Scientist: The target is a DUF2624 domain-containing protein from Bacillaceae, possibly just one domain of it.

Target sequence: MKLLQNVINHKINTISQGELMKYAGQYQVSLTPAQADSIVKSVKGKNIDIFNDAKRSQLVKELARVIGPSKAKEINGLFLKLMK

Starting binder: SEDDKEITKEDLEIYKKPIKKLLGLLKGKEFEKDMEKLLKEAENMTQKEFFKILKKKLLKKLKDEGYSGNPEEDIDEFIKDLKKFKKLKKKKKQ

The predicted pose of the binder on its target:
């Protein structure tokens, strides 16, 4: 459903640090404020389509450079949970 | 016409899942209250009335959120998809 995908992508592209930390906490993903800030800077305003596997993988690779590969994998898990 | 028929309980169960996913993504007390009221009263409405109200409330909410897509077109497609799910589910139960 295009509407649901666009709402999800919009949410990611406009997410604040506080919203990210709240959402991650709901799925038991631990983030420091510094990690959350780095993630927001990587996604905000970039209009990333997480439903495109190549675009999502590119984002996760970028996140791995900024917050480490283990935490980036956890964030990809959050993307997959949103997409269900 | 199918649009002039009242929503059945079965119809509503099909529509609820994707609508409730939108509720989880589009936070807001007034929007959530409006959508819960719509779902509660749905069995007293025709399909046409239900989707007219749904579209009106979603359109307002998406515009308020600064939705970057074409909200009217995307809502119309969403409604078309809900009607398709109803048709497919009804065939499987027969």
């Amino acid at each position: 459903m295009k509407l649901l995908q666009n709402v999800i992508n919009h949410k990611i592209n406009t997410i604040s640090q506080g919203e990210l930390m709240k959402y991650a906490g709901q799925y038991q993903v631990s983030l420091t404020p510094a990690q959350a800030d780095s993630i927001v800077k990587s996604v905000k305003g970039k209009n990333i389509d997480i439903f495109n596997d190549a675009k999502r993988s590119q984002l996760v690779k970028e996140l791995a450079r900024v917050i480490g590969p283990s935490k980036a994998k956890e964030i990809n898990g959050l993307f997959l949970k949103l997409m269900k | 016409s199918e649009d002039d028929k009242e929503i059945t309980k079965e119809d509503l169960e099909i529509y609820k899942k994707p609508i409730k996913k939108l509720l989880g993504l589009l936070k807001g007390k007034e929007f959530e209250k409006d959508m819960e009221k719509l779902l509660k009263e749905a069995e007293n409405m025709t399909q046409k009335e239900f989707f007219k109200i749904l579209k009106k409330k979603l359109l307002k909410k998406l515009k308020d959120e600064g939705y970057s897509g074409n909200p009217e077109e995307d809502i119309d497609e969403f409604i078309k998809d809900l009607k398709k799910f109803k048709k497919l589910k009804k065939k499987k139960k027969q």

Colleague: All structures and effects on binding here are predicted by a model, not measured.

Scientist: What happens with K21E and L22F in the binder's first helix?

Colleague: Lys21 rests against the target's Leu4 and hydrogen bonds to the backbone of its Leu82 and Lys84, while Leu22 meets its Leu3 and Leu4. By the model, this variant is less likely to bind, so the starting design remains the current lead. No reliable docked arrangement emerges. Glutamate cannot donate lysine's hydrogen bonds, and phenylalanine may crowd the leucines, so either could be responsible.

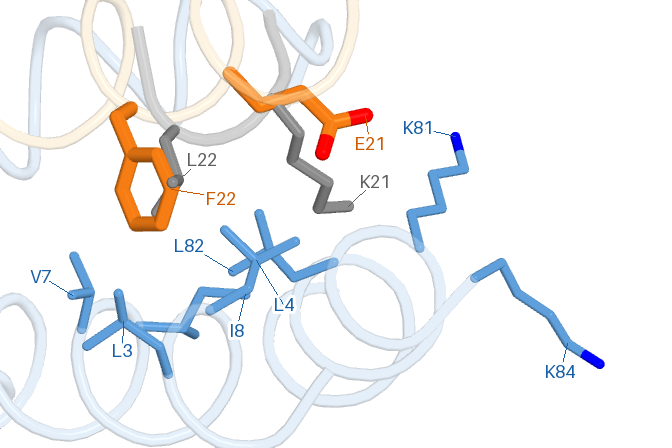
L22F and K21E near target Leu3, Leu4, Leu82 and Lys84, with old side chains gray, new ones orange and target residues blue. Throughout, dashed lines are the polar contacts of just the one model drawn; only those that persist from model to model count as bonds in the text.

Scientist: And Y67F, in a binder loop?

Colleague: Tyr67 touches target Leu3, Asn6 and Val7, and hydrogen bonds to Asn6. The predicted chance of binding is about the same, and tyrosine stays. Phe67 lies against Val7 and His10, and binder Asp74 loses its salt bridge to target Lys2. Neither that bridge nor the hydroxyl seems essential here.

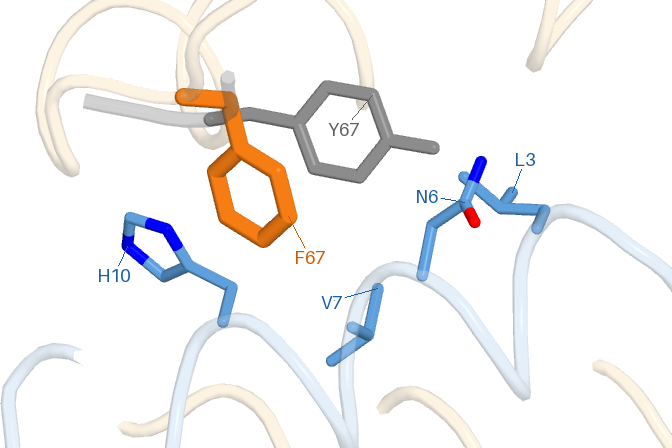
Y67F beside target Leu3, Asn6, Val7 and His10.

Scientist: What about G24E with L25I, in the first helix?

Colleague: Gly24 has no lasting contact. Leu25 sits against target Val7 and Ile8, with a backbone hydrogen bond to Lys11. The model rates the pair more likely to bind, making this the current lead. Glu24 leans on target Tyr27 and hydrogen bonds to it. Ile25 keeps Val7 and Ile8, touches Lys11, and now bonds through its backbone to Tyr23. Binder Lys21 also gains contacts with target Lys81 and Leu82. The broader interface probably helps, though the edits' shares cannot be separated.

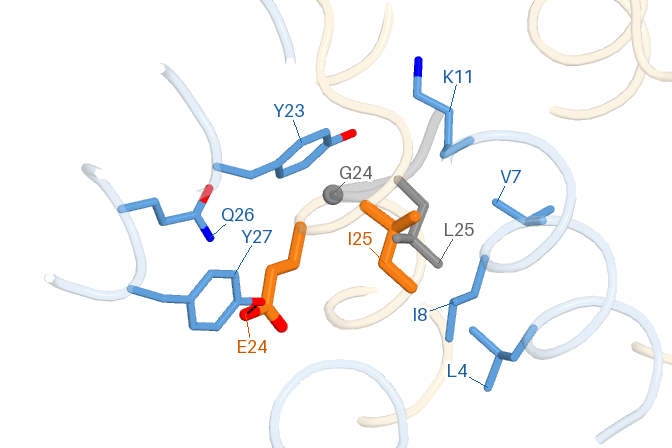
L25I and G24E with target Val7, Ile8, Lys11, Tyr23 and Tyr27.

Scientist: How do K27L and Q47H fare?

Colleague: The binder's loop residue Lys27 touches target Lys22 and Tyr23 and hydrogen bonds to Gln26. Gln47, in the third helix, makes no regular contact. Binding becomes more likely in the prediction, and both edits join the current lead. Leu27 nestles against Glu19, Lys22 and Tyr23, while His47 stays off the interface. Leucine plausibly suits the ring and the carbon stretches of those side chains, and it removes a positive charge beside Lys22. An indirect effect of His47 remains possible.

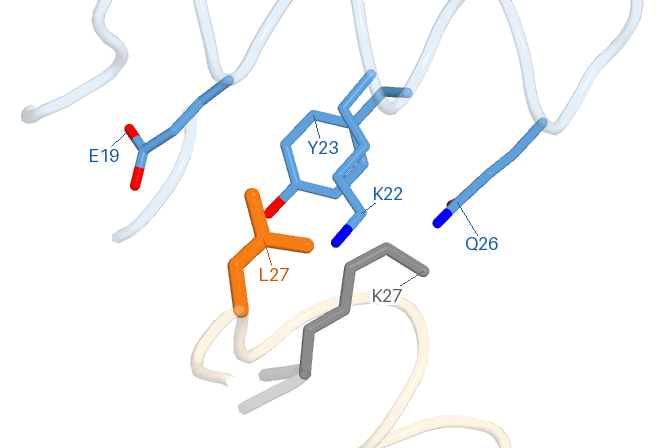
K27L among target Glu19, Lys22, Tyr23 and Gln26.

Scientist: Suppose Y67F comes together with D74A.

Colleague: Tyr67 and the fourth helix's Asp74 both hydrogen bond to target Asn6, and Asp74 pairs with target Lys2. The model finds this far less likely to bind, so it is dropped. Phe67 touches Asn6, Val7 and His10, but Ala74 only grazes Leu3. Since Y67F alone was tolerated in the starting design, I suspect the loss of Asp74, or of both hydrogen bonds to Asn6 together.

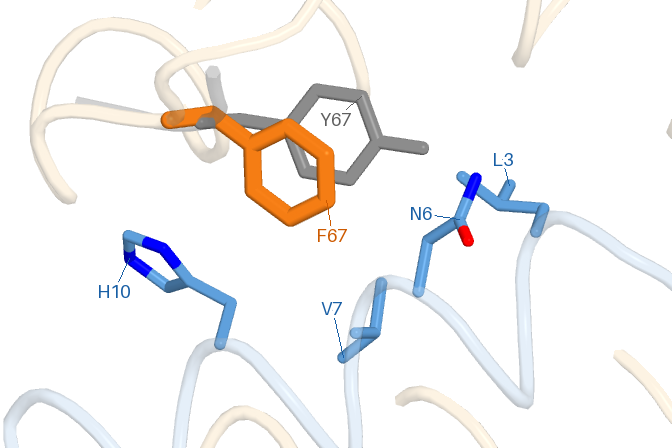
Y67F next to target Leu3, Asn6, Val7 and His10.

Scientist: What does L23E do?

Colleague: Leu23, in the binder's first helix, has no stable target contact. With glutamate, the design is more likely to bind by the model and becomes the current lead. Glu23 makes no steady contact either, and binder Leu22 loses touch with target Val7, so contacts don't explain the gain. Negative charge might suit this lysine-rich target at a distance.

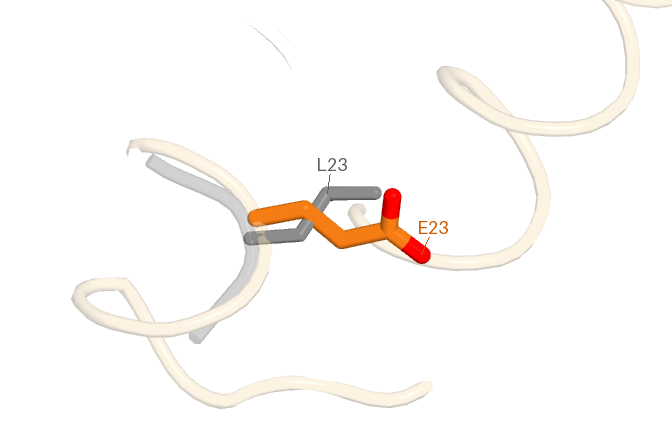
L23E, with no target residue close enough to draw.

Scientist: And L27F with D81E?

Colleague: Binder Leu27 covers target Glu19, Lys22 and Tyr23, and Asp81, in the fourth helix, touches target Met1. The predicted likelihood of binding falls, and neither edit is kept. Phe27 holds Lys22 and Tyr23 but trades Glu19 for Gln26, while Glu81 still meets Met1. The ring may fit less well than leucine, though the longer acid could also matter.

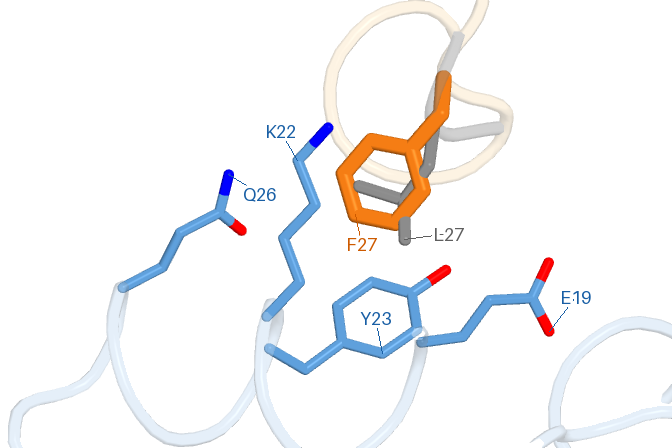
L27F with target Glu19, Lys22, Tyr23 and Gln26.

Scientist: What comes of L26K plus D74T?

Colleague: The binder's loop residue Leu26 contacts target Val7, and Asp74 bonds to target Lys2 and Asn6. This variant is much less likely to bind, by the model, and the current lead stands. The binder gets no trustworthy placement. Putting a charge against valine and removing the acid could each be costly.

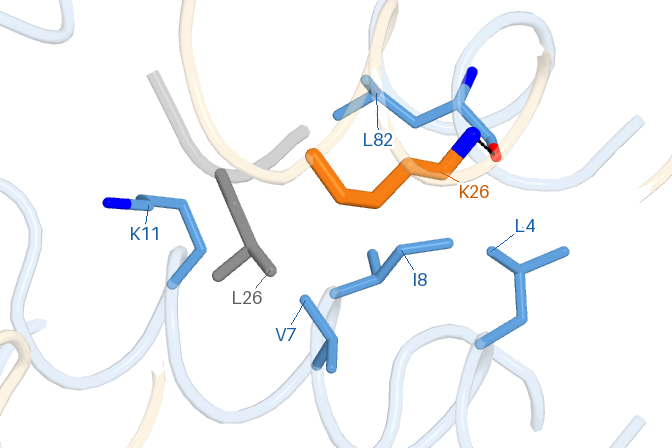
L26K near target Leu4, Val7, Ile8 and Lys11.

Scientist: Does D34E matter?

Colleague: Asp34, in the binder's second helix, makes no consistent target contact. The model sees essentially no change, so aspartate stays. Glu34 is also off the interface, although binder Leu22 regains target Val7. Keeping the same charge away from the target probably alters little.

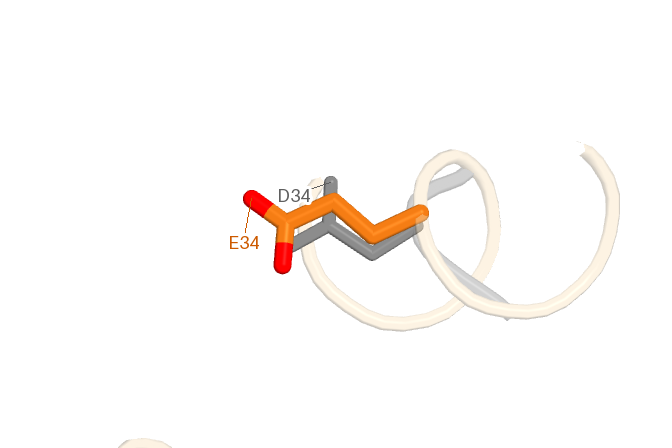
D34E, with no target residue near enough to show.

Scientist: How about P18A and L22I?

Colleague: In the first helix, Pro18 rests on target Met1, and Leu22 on target Leu3 and Leu4. Predicted binding becomes far less likely, and both are discarded. Ala18 loses Met1, and Ile22 keeps only Leu4. Other binder residues slip too: Phe85 from Met1, Glu24 from its bond to Tyr27, and Leu27 from Glu19. A poorer fit at this hydrophobic patch may shift the whole binder.

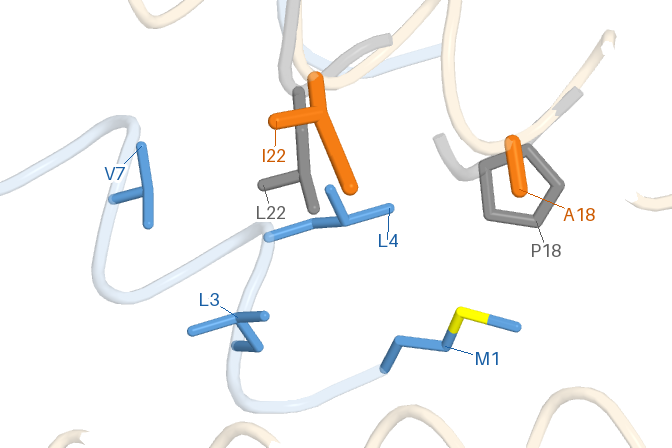
L22I and P18A by target Met1, Leu3, Leu4 and Val7.

Scientist: And E24Q with E65M?

Colleague: Binder Glu24 hydrogen bonds to target Tyr27. Glu65, in the third helix, touches target His10 and Lys11, with a backbone bond to the histidine and a salt bridge to the lysine, though it lies near the like-charged Glu19. The model makes this variant less likely to bind, leaving the current lead in place. Gln24 merely brushes Tyr23, Gln26 and Tyr27. Met65 retains the packing and backbone bond but no salt bridge. The lost polar contacts apparently outweigh any relief of repulsion.

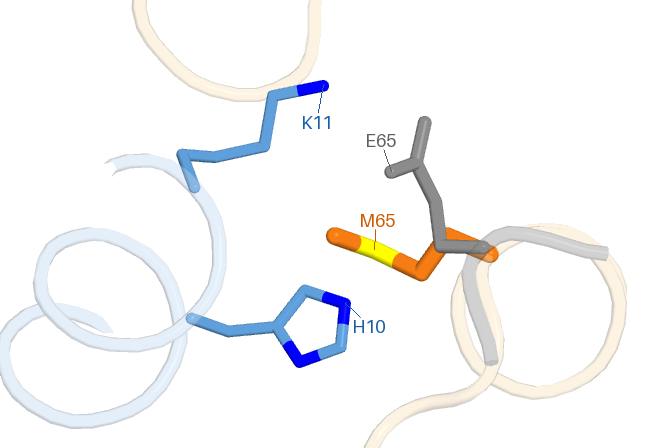
E65M beside target His10 and Lys11.

Scientist: What if L26K is paired with F85Y?

Colleague: Leu26 meets target Val7, and Phe85, in the fourth helix, meets target Met1. The modelled chance of binding drops sharply, so neither is adopted. No convincing complex forms. Both variants with Lys26 behave this way, which casts suspicion on it, but it never appears alone.

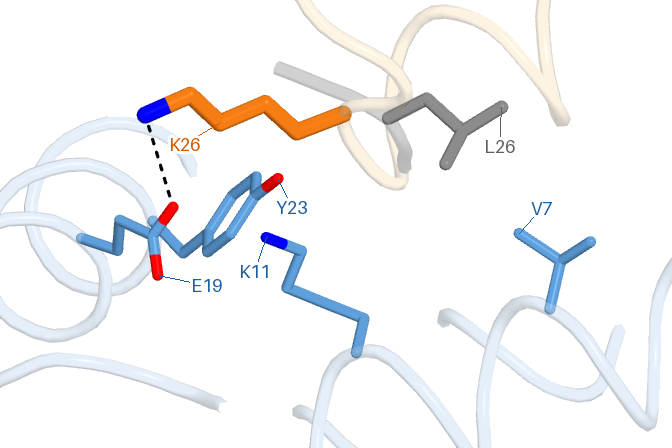
L26K with target Val7, Lys11, Glu19 and Tyr23.

Scientist: What about K92L?

Colleague: Lys92, near the end of the binder's fourth helix, has no lasting target contact. The variant is about as likely to bind, by the model, and is not kept. Leu92 finds no partner either, presumably because it lies too far out.

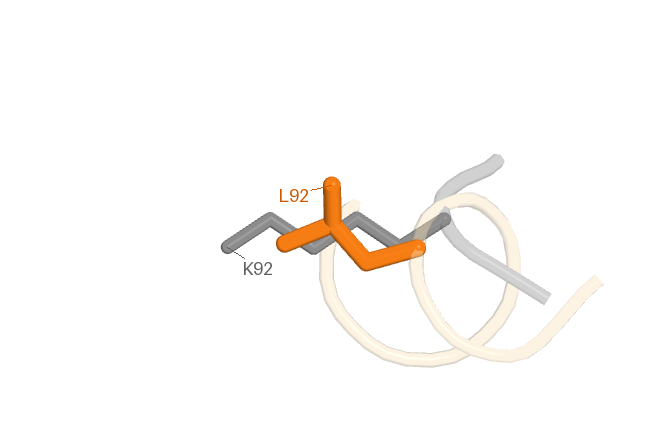
K92L, with no target residue within drawing range.

Scientist: And L26I alongside L58K?

Colleague: Leu26 sits on target Val7, while Leu58, in the third helix, just skims target Leu3. Binding is far less likely in the prediction, and the current lead holds. The model cannot place this binder confidently. Position 26 may need leucine's exact shape, or Lys58 may disrupt hydrophobic packing.

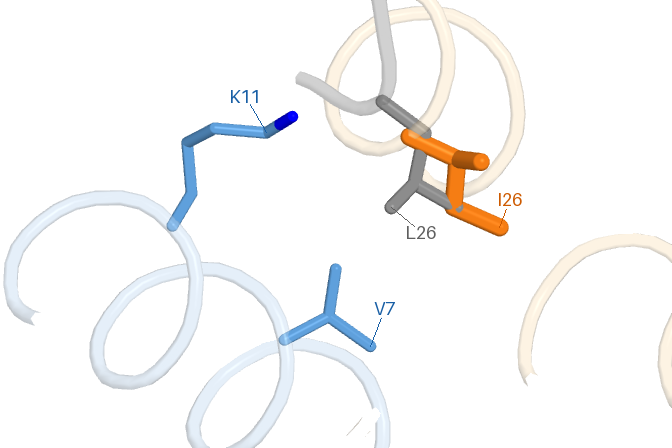
L26I near target Val7 and Lys11.

Scientist: How does L27P with L62I do?

Colleague: Leu27 lies against target Glu19, Lys22 and Tyr23, and Leu62, in the third helix, lightly touches target Leu3 and Val7. By the model, the pair is much less likely to bind and is set aside. Pro27 only grazes Lys11, Lys22 and Tyr23. Ile62 settles on Leu3, and binder Gly66 and Asp74 gain contacts, but these evidently don't compensate. Proline probably lacks leucine's reach and may distort the loop.

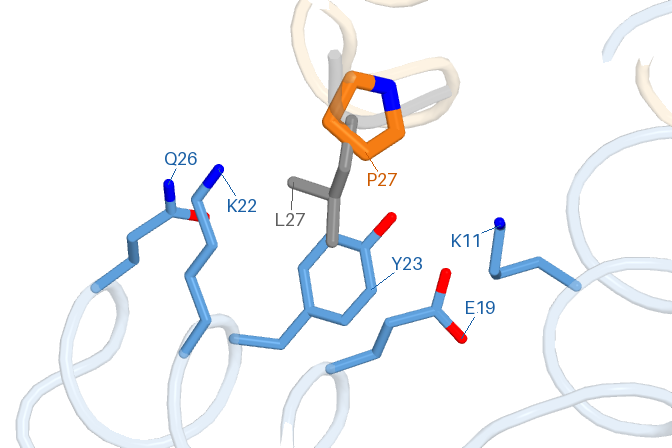
L27P with target Lys11, Glu19, Lys22, Tyr23 and Gln26.

Scientist: And K21N with L27A?

Colleague: Lys21 touches target Leu4 and Leu82 and hydrogen bonds to the backbone of Lys81, Leu82 and Lys84. Leu27 occupies the patch around target Tyr23. The model judges binding far less likely, so both original residues stay. Asn21 keeps only Leu4, and Ala27 scarcely reaches Tyr23. Both side chains seem too short, although their effects aren't separable.

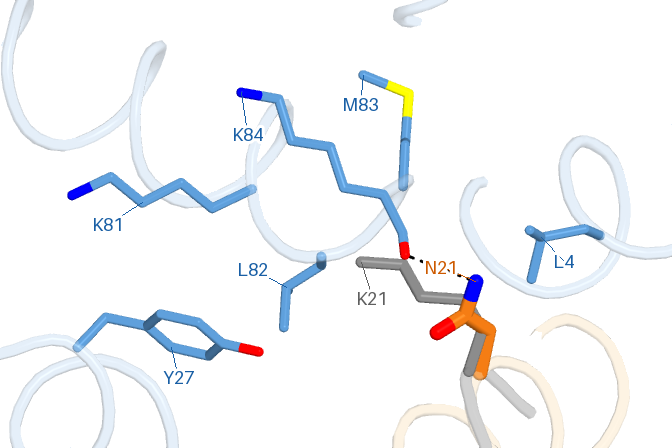
K21N near target Leu4, Lys81, Leu82 and Lys84.

Scientist: Which design comes out best?

Colleague: The one carrying L23E, G24E, L25I, K27L and Q47H. By the model, it is far more likely to bind than the start, with a confidently predicted interface.

Final binder: SEDDKEITKEDLEIYKKPIKKLEEILLGKEFEKDMEKLLKEAENMTHKEFFKILKKKLLKKLKDEGYSGNPEEDIDEFIKDLKKFKKLKKKKKQ

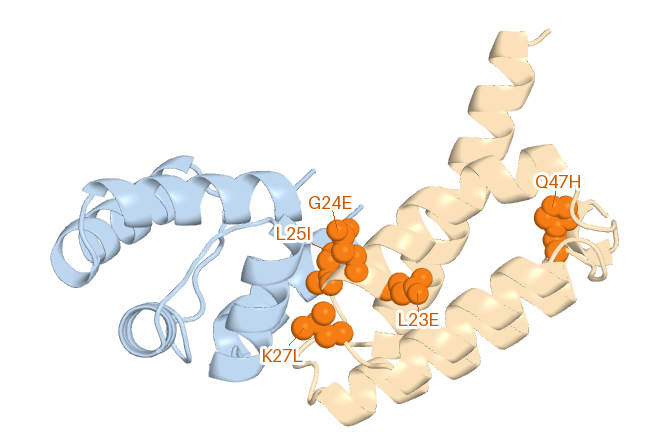
The whole final complex, with the target pale blue, the binder pale orange and side chains that differ from the start as orange spheres.

Scientist: So what does this target want from a binder?

Colleague: The predictions favor a hydrophobic face over the target's Met1, Leu3, Leu4, Val7 and Ile8, supplied by binder Pro18, Leu22, Ile25, Leu26, Phe78 and Phe85, with Leu27 extending it to target Tyr23. Around that face, they favor a long lysine at 21 reaching the target's C-terminal backbone, an aromatic ring at 67, and acids at 24, 65 and 74 for target Tyr27, Lys11 and the Lys2–Asn6 pair, respectively. Glutamate at 23 helps without steady contact.

Mostly on the evidence of paired edits, they argue against shortening 21 or 27, reshaping 18, 22, 26 or 27, putting charge at 26 or 58, and neutralizing those acids.